Scientist: The target is a nuclear transport factor 2 family protein from Bacteroidota: MNKMKILTIVLLSLLSCKLSAQQQDKELIKQTIEIYFDGWMTGDTSKIGKVMHSTCNLKTIKENEVVVIDRKSYLSRFKLRPKLENSFGRLISINVTGRTASAKCEIEIPERIFTDYFNMMKLNDEWYIVDKISTNILKIK

The starting nanobody, numbered sequentially along its chain, is: QLQLVESGGGLVQAGGSMRLSCAASRNIILDYMGWHRQAPGKQRELVAKIVDGRIYYADSVKGRFTISRDNTKNTVYLQMNSLKVEDTAVYYCAAAEVLTLADYWGQGTQVTVSS

Co-folded model of the target and the binder:
Amino acid sequence: MNKMKILTIVLLSLLSCKLSAQQQDKELIKQTIEIYFDGWMTGDTSKIGKVMHSTCNLKTIKENEVVVIDRKSYLSRFKLRPKLENSFGRLISINVTGRTASAKCEIEIPERIFTDYFNMMKLNDEWYIVDKISTNILKIK
Amino acid sequence: QLQLVESGGGLVQAGGSMRLSCAASRNIILDYMGWHRQAPGKQRELVAKIVDGRIYYADSVKGRFTISRDNTKNTVYLQMNSLKVEDTAVYYCAAAEVLTLADYWGQGTQVTVSS
Repeated sequence: MNKMKILTIVLLSLLSCKLSAQQQDKELIKQTIEIYFDGWMTGDTSKIGKVMHSTCNLKTIKENEVVVIDRKSYLSRFKLRPKLENSFGRLISINVTGRTASAKCEIEIPERIFTDYFNMMKLNDEWYIVDKISTNILKIK
Repeated sequence: QLQLVESGGGLVQAGGSMRLSCAASRNIILDYMGWHRQAPGKQRELVAKIVDGRIYYADSVKGRFTISRDNTKNTVYLQMNSLKVEDTAVYYCAAAEVLTLADYWGQGTQVTVSS
């Protein structure tokens, strides 16, 4: 095999390994986000707290101002409940670079659509939500 | 834990007026505050609510009842005018937070309208 063919084979192998590792991280991120969705829909703070890193803040806009809610305060607002009916979470997009990622998510209920942007980090082979910004809109009838 | 404290119930003659108050025990963002009632032998029903600044009334109370809110005190009021015997019920304050969809209920206050 000439040097050009060997280099081509090596480059294709490195690209394939990179794509496989990135796809594995996307699947792990999806699993983390699905735990968040289930915890949110049931008010289960053991699930939400498992995937929200201790440093995570939620930020949202109210009356043209940024409202900041830390993880402890956010978790304290949930109440355990039966899983919400006619409601579901959607993972819209994931972008991964090394041990960092961003994700756009939606939670839809009959009355509203929530849009969440997550910043995420991989720590000890687990993906965590380390930052959240959120908005919601009433559905037009 | 967030608690809702109702006040202002009691006995009133038909045609009279009464004002109910409900205060939240903590100053958190509540996107919904409102009133429900349960008459003897009936299901609990919506009376009035404020959701994202919009006001809704049950048909049976339109023009007689007025809901208002003081966001600085995290308190909701129900002004009940031209009271009728059929308004007799236990009135419950309700609140909810959109961010988590947690809902909260008061223990209720009795309103009795005598003829």

All structures and binding outcomes here are computed predictions, not measurements.

The binder's Glu97, in CDR3, lies against the target's Arg77 and forms a salt bridge with it. How's binding affected by E97D?

Colleague: Positively, in the prediction, so E97D enters the baseline. Asp97 keeps the salt bridge but gives up the packing. The binder's Asp31 switches its salt bridge from target Lys62 to Arg112, and binder Asp52 and Arg54 reach target Leu138. The shorter acid may let the nanobody settle more comfortably while keeping the charge pair.

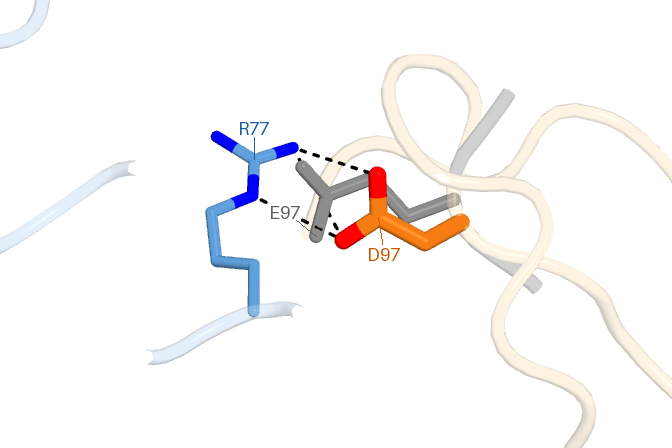
E97D beside target Arg77, with the old side chain gray, the new one orange and target residues blue. In every panel, a dashed line is a polar contact in that particular model; the text goes by what most predictions agree on, which may be fewer bonds.

Scientist: Binder Leu101 touches target Trp40, Ile109 and Phe114, and its backbone hydrogen-bonds to Arg81. Would L101I hurt the binder's grip?

Colleague: No, predicted binding holds steady, and the baseline keeps leucine. Isoleucine makes the same contacts, and binder Asp97 now also rests against target Arg77. This hydrophobic patch seems indifferent to where the side chain branches.

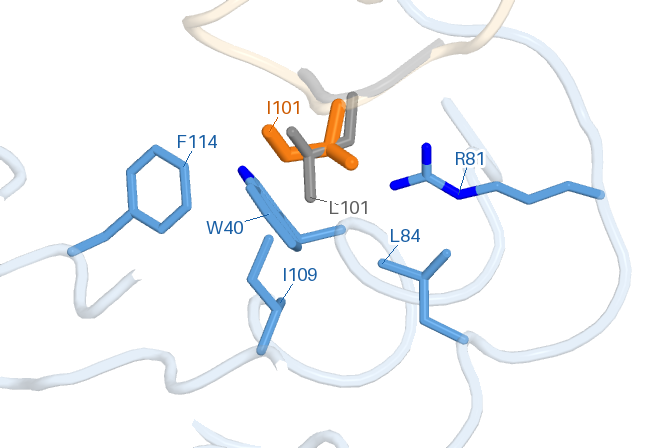
L101I among target Trp40, Arg81, Ile109 and Phe114.

Scientist: L101G removes the side chain that meets that patch. Does binding rise?

Colleague: No, it's predicted to stay flat, so Leu101 remains. Glycine keeps only the backbone bond to target Arg81, and the binder shifts. Its Asp31 pairs with target Arg77 instead of Arg112, and its Asp52 and Arg54 leave target Leu138. The new arrangement may compensate for the lost packing.

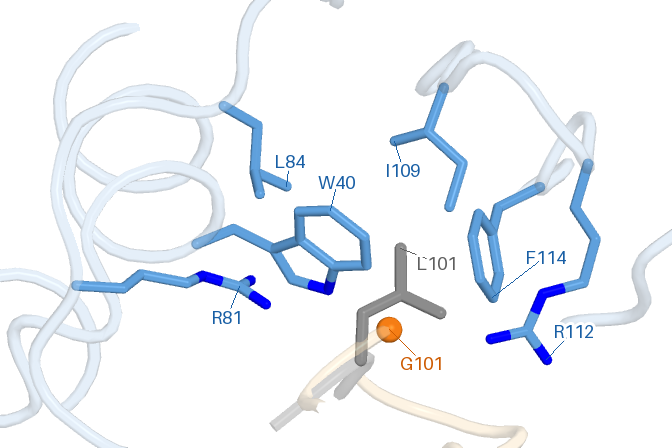
L101G with target Trp40, Arg81, Ile109, Arg112 and Phe114.

Scientist: Consider Y32S, in the binder's CDR1, where the tyrosine has no consistent contact with the target. Does it raise, lower or preserve binding?

Colleague: It raises predicted binding and joins E97D in the baseline. Serine has no lasting contact either, but binder Asp97 now leans on target Arg77, and binder Leu99 on target Leu58. The links from binder Asp31 to target Arg112 and from binder Arg54 to target Leu138 disappear. The benefit looks indirect, perhaps because removing a bulky ring gives the loops room to settle.

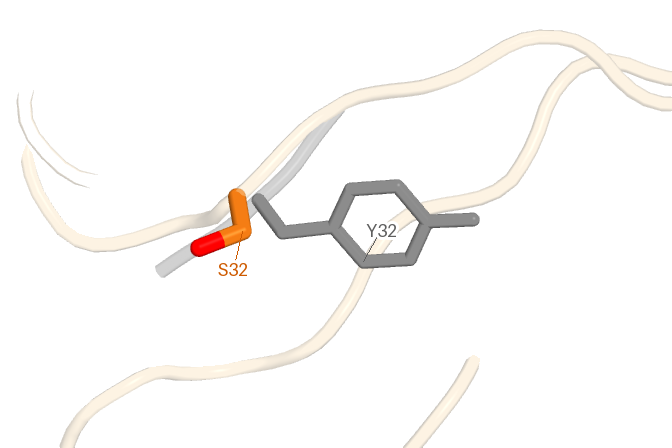
Y32S, with the old binder laid onto the new pose and no target residue near enough to draw.

Scientist: Binder Thr100 sits against target Tyr74, Arg77 and Phe78. It hydrogen-bonds to Arg77's backbone, and its own backbone bonds to Arg81. How's binding affected by T100V?

Colleague: Negatively, by the prediction, so threonine stays. Valine is nearly the same shape and keeps the packing and the Arg81 bond, but it has no hydroxyl for Arg77's backbone. That missing bond is the likely cost, although other contacts rearrange too.

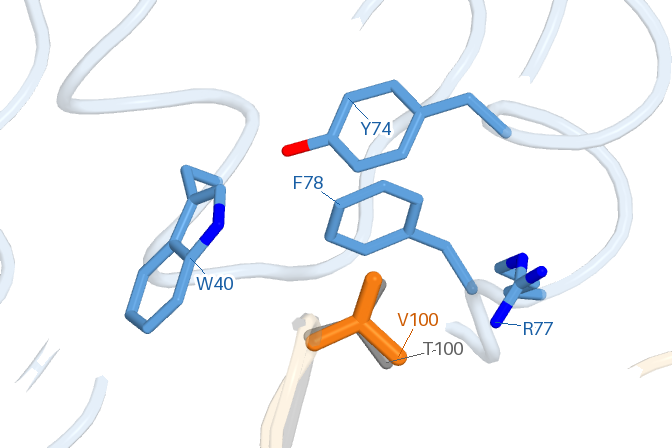
T100V beside target Trp40, Tyr74, Arg77 and Phe78.

Scientist: Would T100E, replacing that same hydrogen-bonding threonine with an acid, hurt the grip?

Colleague: Yes, it's predicted to weaken binding greatly. The variant can't be placed on the target with confidence, so its contacts are unknown. A long, charged side chain probably fits poorly among those aromatic rings, even with an arginine nearby.

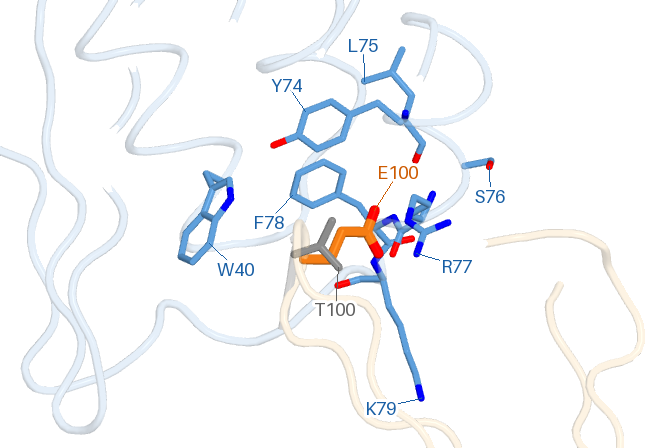
T100E laid onto the earlier design's pose, near target Trp40, Tyr74, Arg77 and Phe78.

Scientist: Binder Ala102 rests on target Lys79. Does binding rise after A102R?

Colleague: No, computed binding falls. Arginine touches both Phe78 and Lys79 on the target, but the binder shifts, and its Asp103 loses a backbone hydrogen bond to Lys79. Binder Asp97 also stops packing against target Arg77. A large positive side chain may be hard to accommodate beside this already basic stretch.

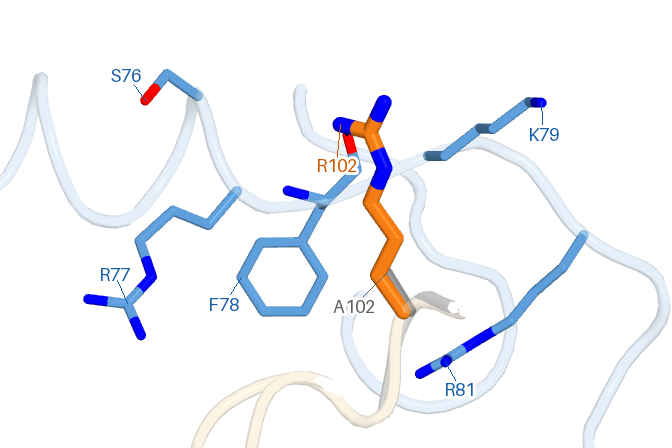
A102R alongside target Arg77, Phe78, Lys79 and Arg81.

Scientist: Consider T100P, at the threonine that bonds to target Arg77 and Arg81. Does it raise, lower or preserve binding?

Colleague: It lowers predicted binding sharply. Proline still touches target Tyr74, Arg77 and Phe78, but makes neither hydrogen bond. The backbone bonds from binder Leu99 to target Trp40 and from binder Asp103 to target Lys79 go too. Proline lacks the hydroxyl and restricts the backbone, which probably pulls the neighbouring loop out of alignment.

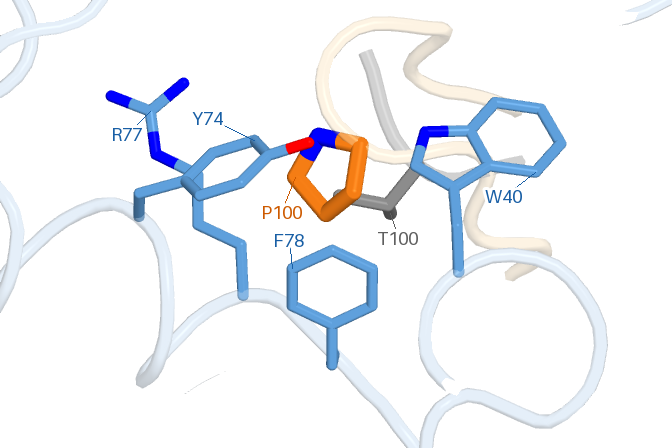
T100P beside target Trp40, Tyr74, Arg77 and Phe78.

Scientist: Binder Arg26, in CDR1, sits close to another positive charge, target Arg77. How's binding affected by R26Q?

Colleague: Negatively, in the model, so Arg26 stays. Glutamine makes no stable contact, while binder Asp31 and Arg54 regain target Arg112 and Leu138, respectively. Removing a like-charge pair would ordinarily be expected to help, and the contacts don't explain this result.

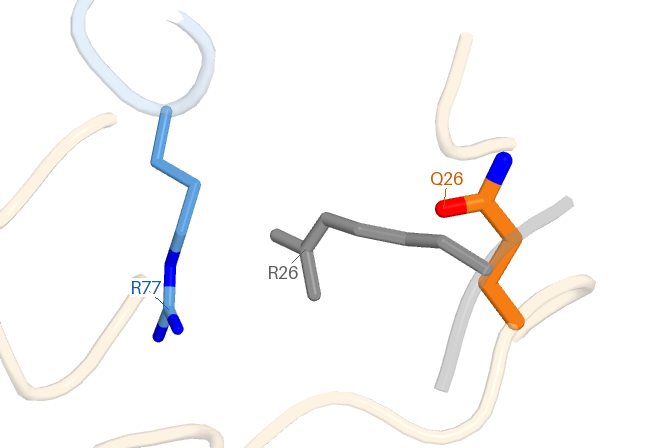
R26Q near target Arg77.

Scientist: In the current baseline, binder Leu101 still lies on target Trp40, Ile109 and Phe114. Would L101E hurt the grip?

Colleague: Yes, it's expected to weaken binding. Glutamate touches the same residues and gains a backbone bond to target Arg81, while binder Tyr104 loses its bond to the backbone of target Arg77. Since glycine is tolerated here, the likely trouble is the cost of drawing a charge out of water and onto a hydrophobic patch.

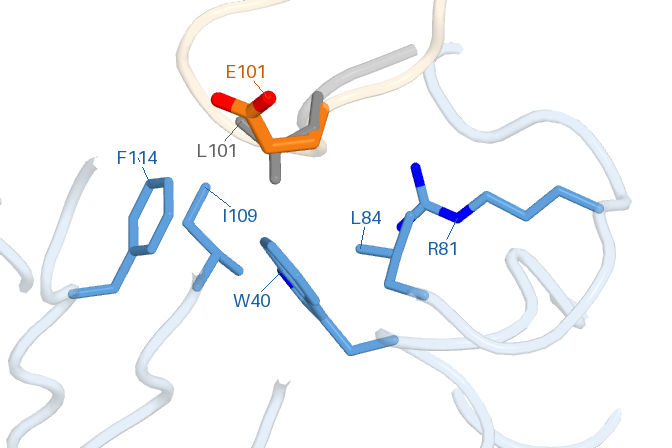
L101E among target Trp40, Arg81, Ile109 and Phe114.

Scientist: Binder Asp97 now has both packing and a salt bridge with target Arg77. Does binding rise after D97E, which restores glutamate with Ser32 in place?

Colleague: No, it falls in the prediction. Glutamate makes the same contacts, so they don't explain the difference. The result does agree with the first round, and the longer side chain may be more costly to hold in position.

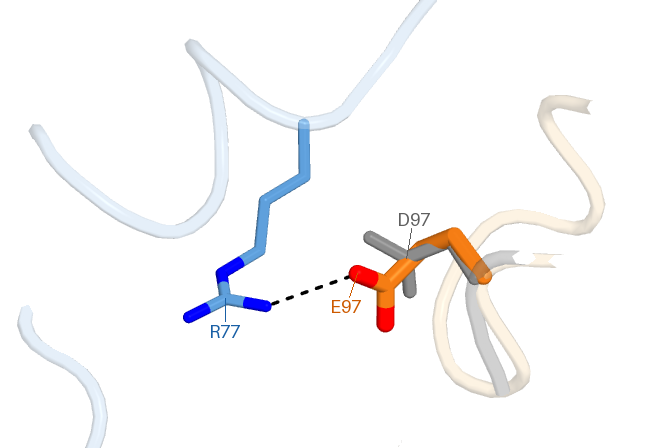
D97E beside target Arg77.

Scientist: Consider D97W, replacing that acidic partner of target Arg77 with a large aromatic. Does it raise, lower or preserve binding?

Colleague: It lowers modelled binding by a wide margin. Tryptophan lies against target Ile69, Tyr74 and Arg77 but can't form the salt bridge, and binder Leu99 loses touch with target Leu58 and Ile69. The ring probably crowds its neighbour as well as sacrificing the charge pair.

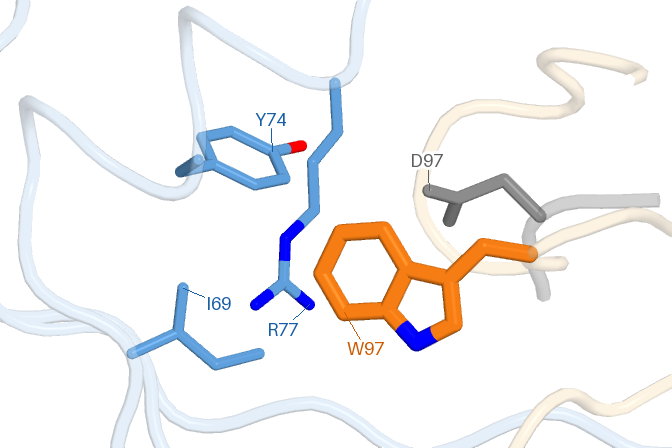
D97W with target Ile69, Tyr74 and Arg77.

Scientist: Next door, binder Ala96 has no persistent contact with the target. How's binding affected by A96T?

Colleague: Positively, according to the prediction, and the baseline becomes Y32S+A96T+E97D. Threonine doesn't engage the target either, and the contacts offer no explanation. Its branched side chain might steady the base of CDR3, but that's conjecture.

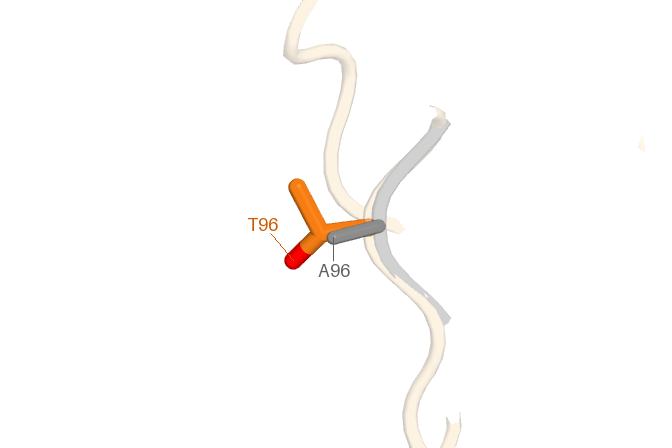
A96T, with no target residue near enough to draw.

Scientist: With Thr96 beside it, binder Asp97 still lies against target Arg77 and pairs with its charge. Would D97E hurt the grip in this setting?

Colleague: Yes, predicted binding weakens, so aspartate stays. Glutamate keeps both interactions, but binder Leu99 comes away from target Tyr74 and Arg77. The extra length may nudge the loop, and aspartate is favored in each background where the two are compared.

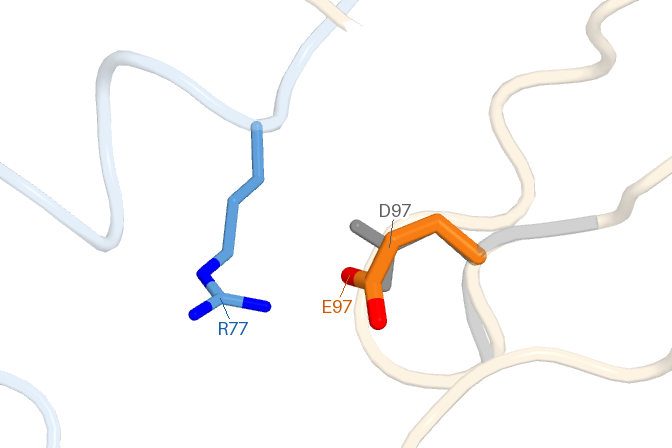
D97E beside target Arg77.

Scientist: Binder Asp103 hydrogen-bonds to target Lys79 through its backbone. Does binding rise after D103P?

Colleague: No, computed binding stays flat, and the baseline keeps Asp103. Proline preserves the bond. Because proline has no backbone NH, that suggests the carbonyl does the work and the acidic side chain adds little.

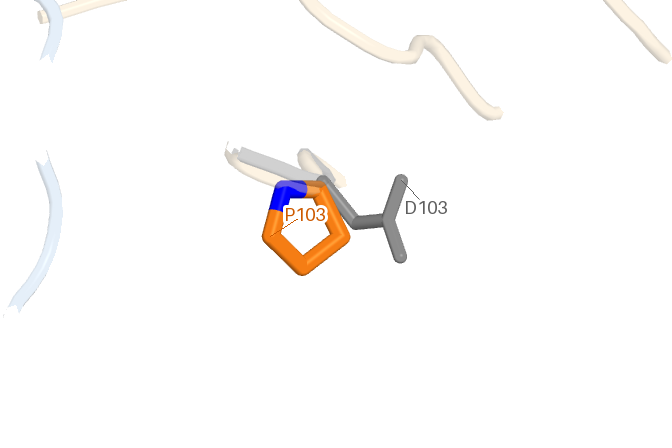
D103P, with no target residue near enough to draw.

Scientist: Consider S32R. The binder's serine now just grazes target Arg112. Does the edit raise, lower or preserve binding?

Colleague: It lowers predicted binding, despite a new salt bridge from Arg32 to target Glu111. Other contacts form too, but binder Gln1 loses its backbone bond with target Ser76, and binder Leu30 leaves target Lys62. Accommodating the long side chain may disturb more than the bridge repays.

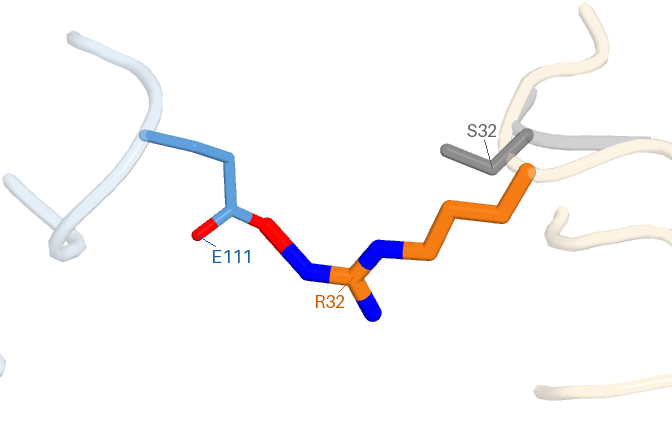
S32R near target Glu111, with the old binder laid onto the new pose.

Scientist: How's binding affected by S32K, at that same serine on the fringe of target Arg112?

Colleague: Negatively, the model says, so Ser32 stays. Lysine also pairs with target Glu111, and the same contacts of binder Gln1 and Leu30 are lost. Serine comes out ahead of tyrosine, arginine and lysine, which suggests that small size is what matters here.

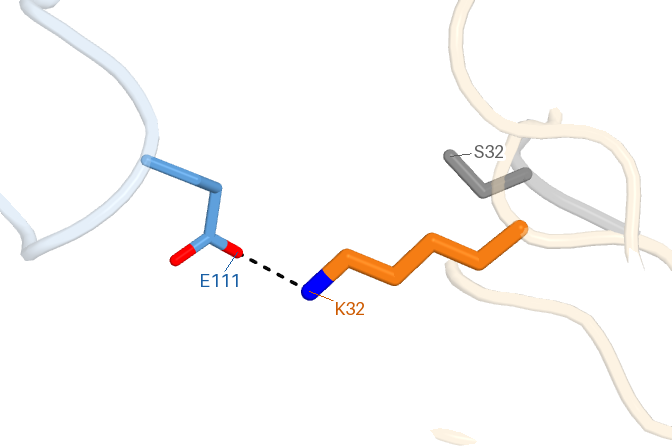
S32K near target Glu111, with the old binder laid onto the new pose.

Scientist: In CDR2, binder Asp52 forms a salt bridge with target Arg112 and touches Leu138. Does binding rise after D52S?

Colleague: No, it's predicted to fall. Serine only brushes Arg112 and loses Leu138, and binder Val98 no longer rests on that arginine. The acid probably contributes both by attracting Arg112 and by holding it where CDR3 can meet it.

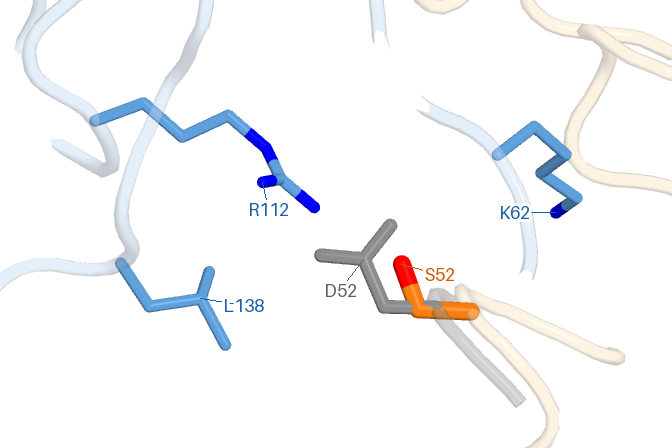
D52S with target Lys62, Arg112 and Leu138.

Scientist: Which design is best overall?

Colleague: Y32S+A96T+E97D is predicted to bind far better than the start, with moderate confidence in its modelled interface. Its sequence is: QLQLVESGGGLVQAGGSMRLSCAASRNIILDSMGWHRQAPGKQRELVAKIVDGRIYYADSVKGRFTISRDNTKNTVYLQMNSLKVEDTAVYYCAATDVLTLADYWGQGTQVTVSS

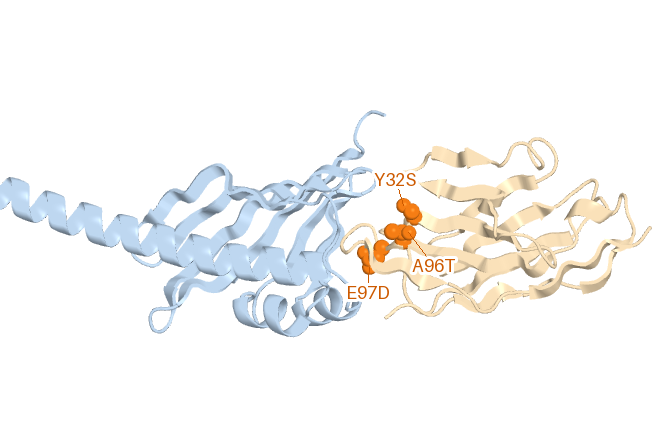
The whole final complex, with the target pale blue, the binder pale orange and the side chains that differ from the start as orange spheres.

Scientist: What does this target want from a binder?

Colleague: The predictions favor a CDR3 that follows the target's basic stretch from Arg77 to Arg81 with its hydrogen bonds intact. Binder position 97 does best with a short acid for target Arg77, and position 100 with threonine, whose hydroxyl can reach that residue's backbone. Binder Asp52 supplies another acidic anchor, at target Arg112.

Around those anchors, binder Leu99 and Leu101 cover hydrophobic surface, though Leu99 is never varied and position 101 tolerates isoleucine or glycine. The predictions also favor small residues at binder positions 32 and 102, and, for unclear reasons, Thr96 and Arg26. Position 103 binds through its backbone and accepts proline.

On the binder, they argue against glutamate or tryptophan at 97, valine and especially glutamate or proline at 100, an acid at 101, and long positive side chains at 32 or 102. An added salt bridge or wider packing can still lower predicted binding when existing contacts are lost along the way.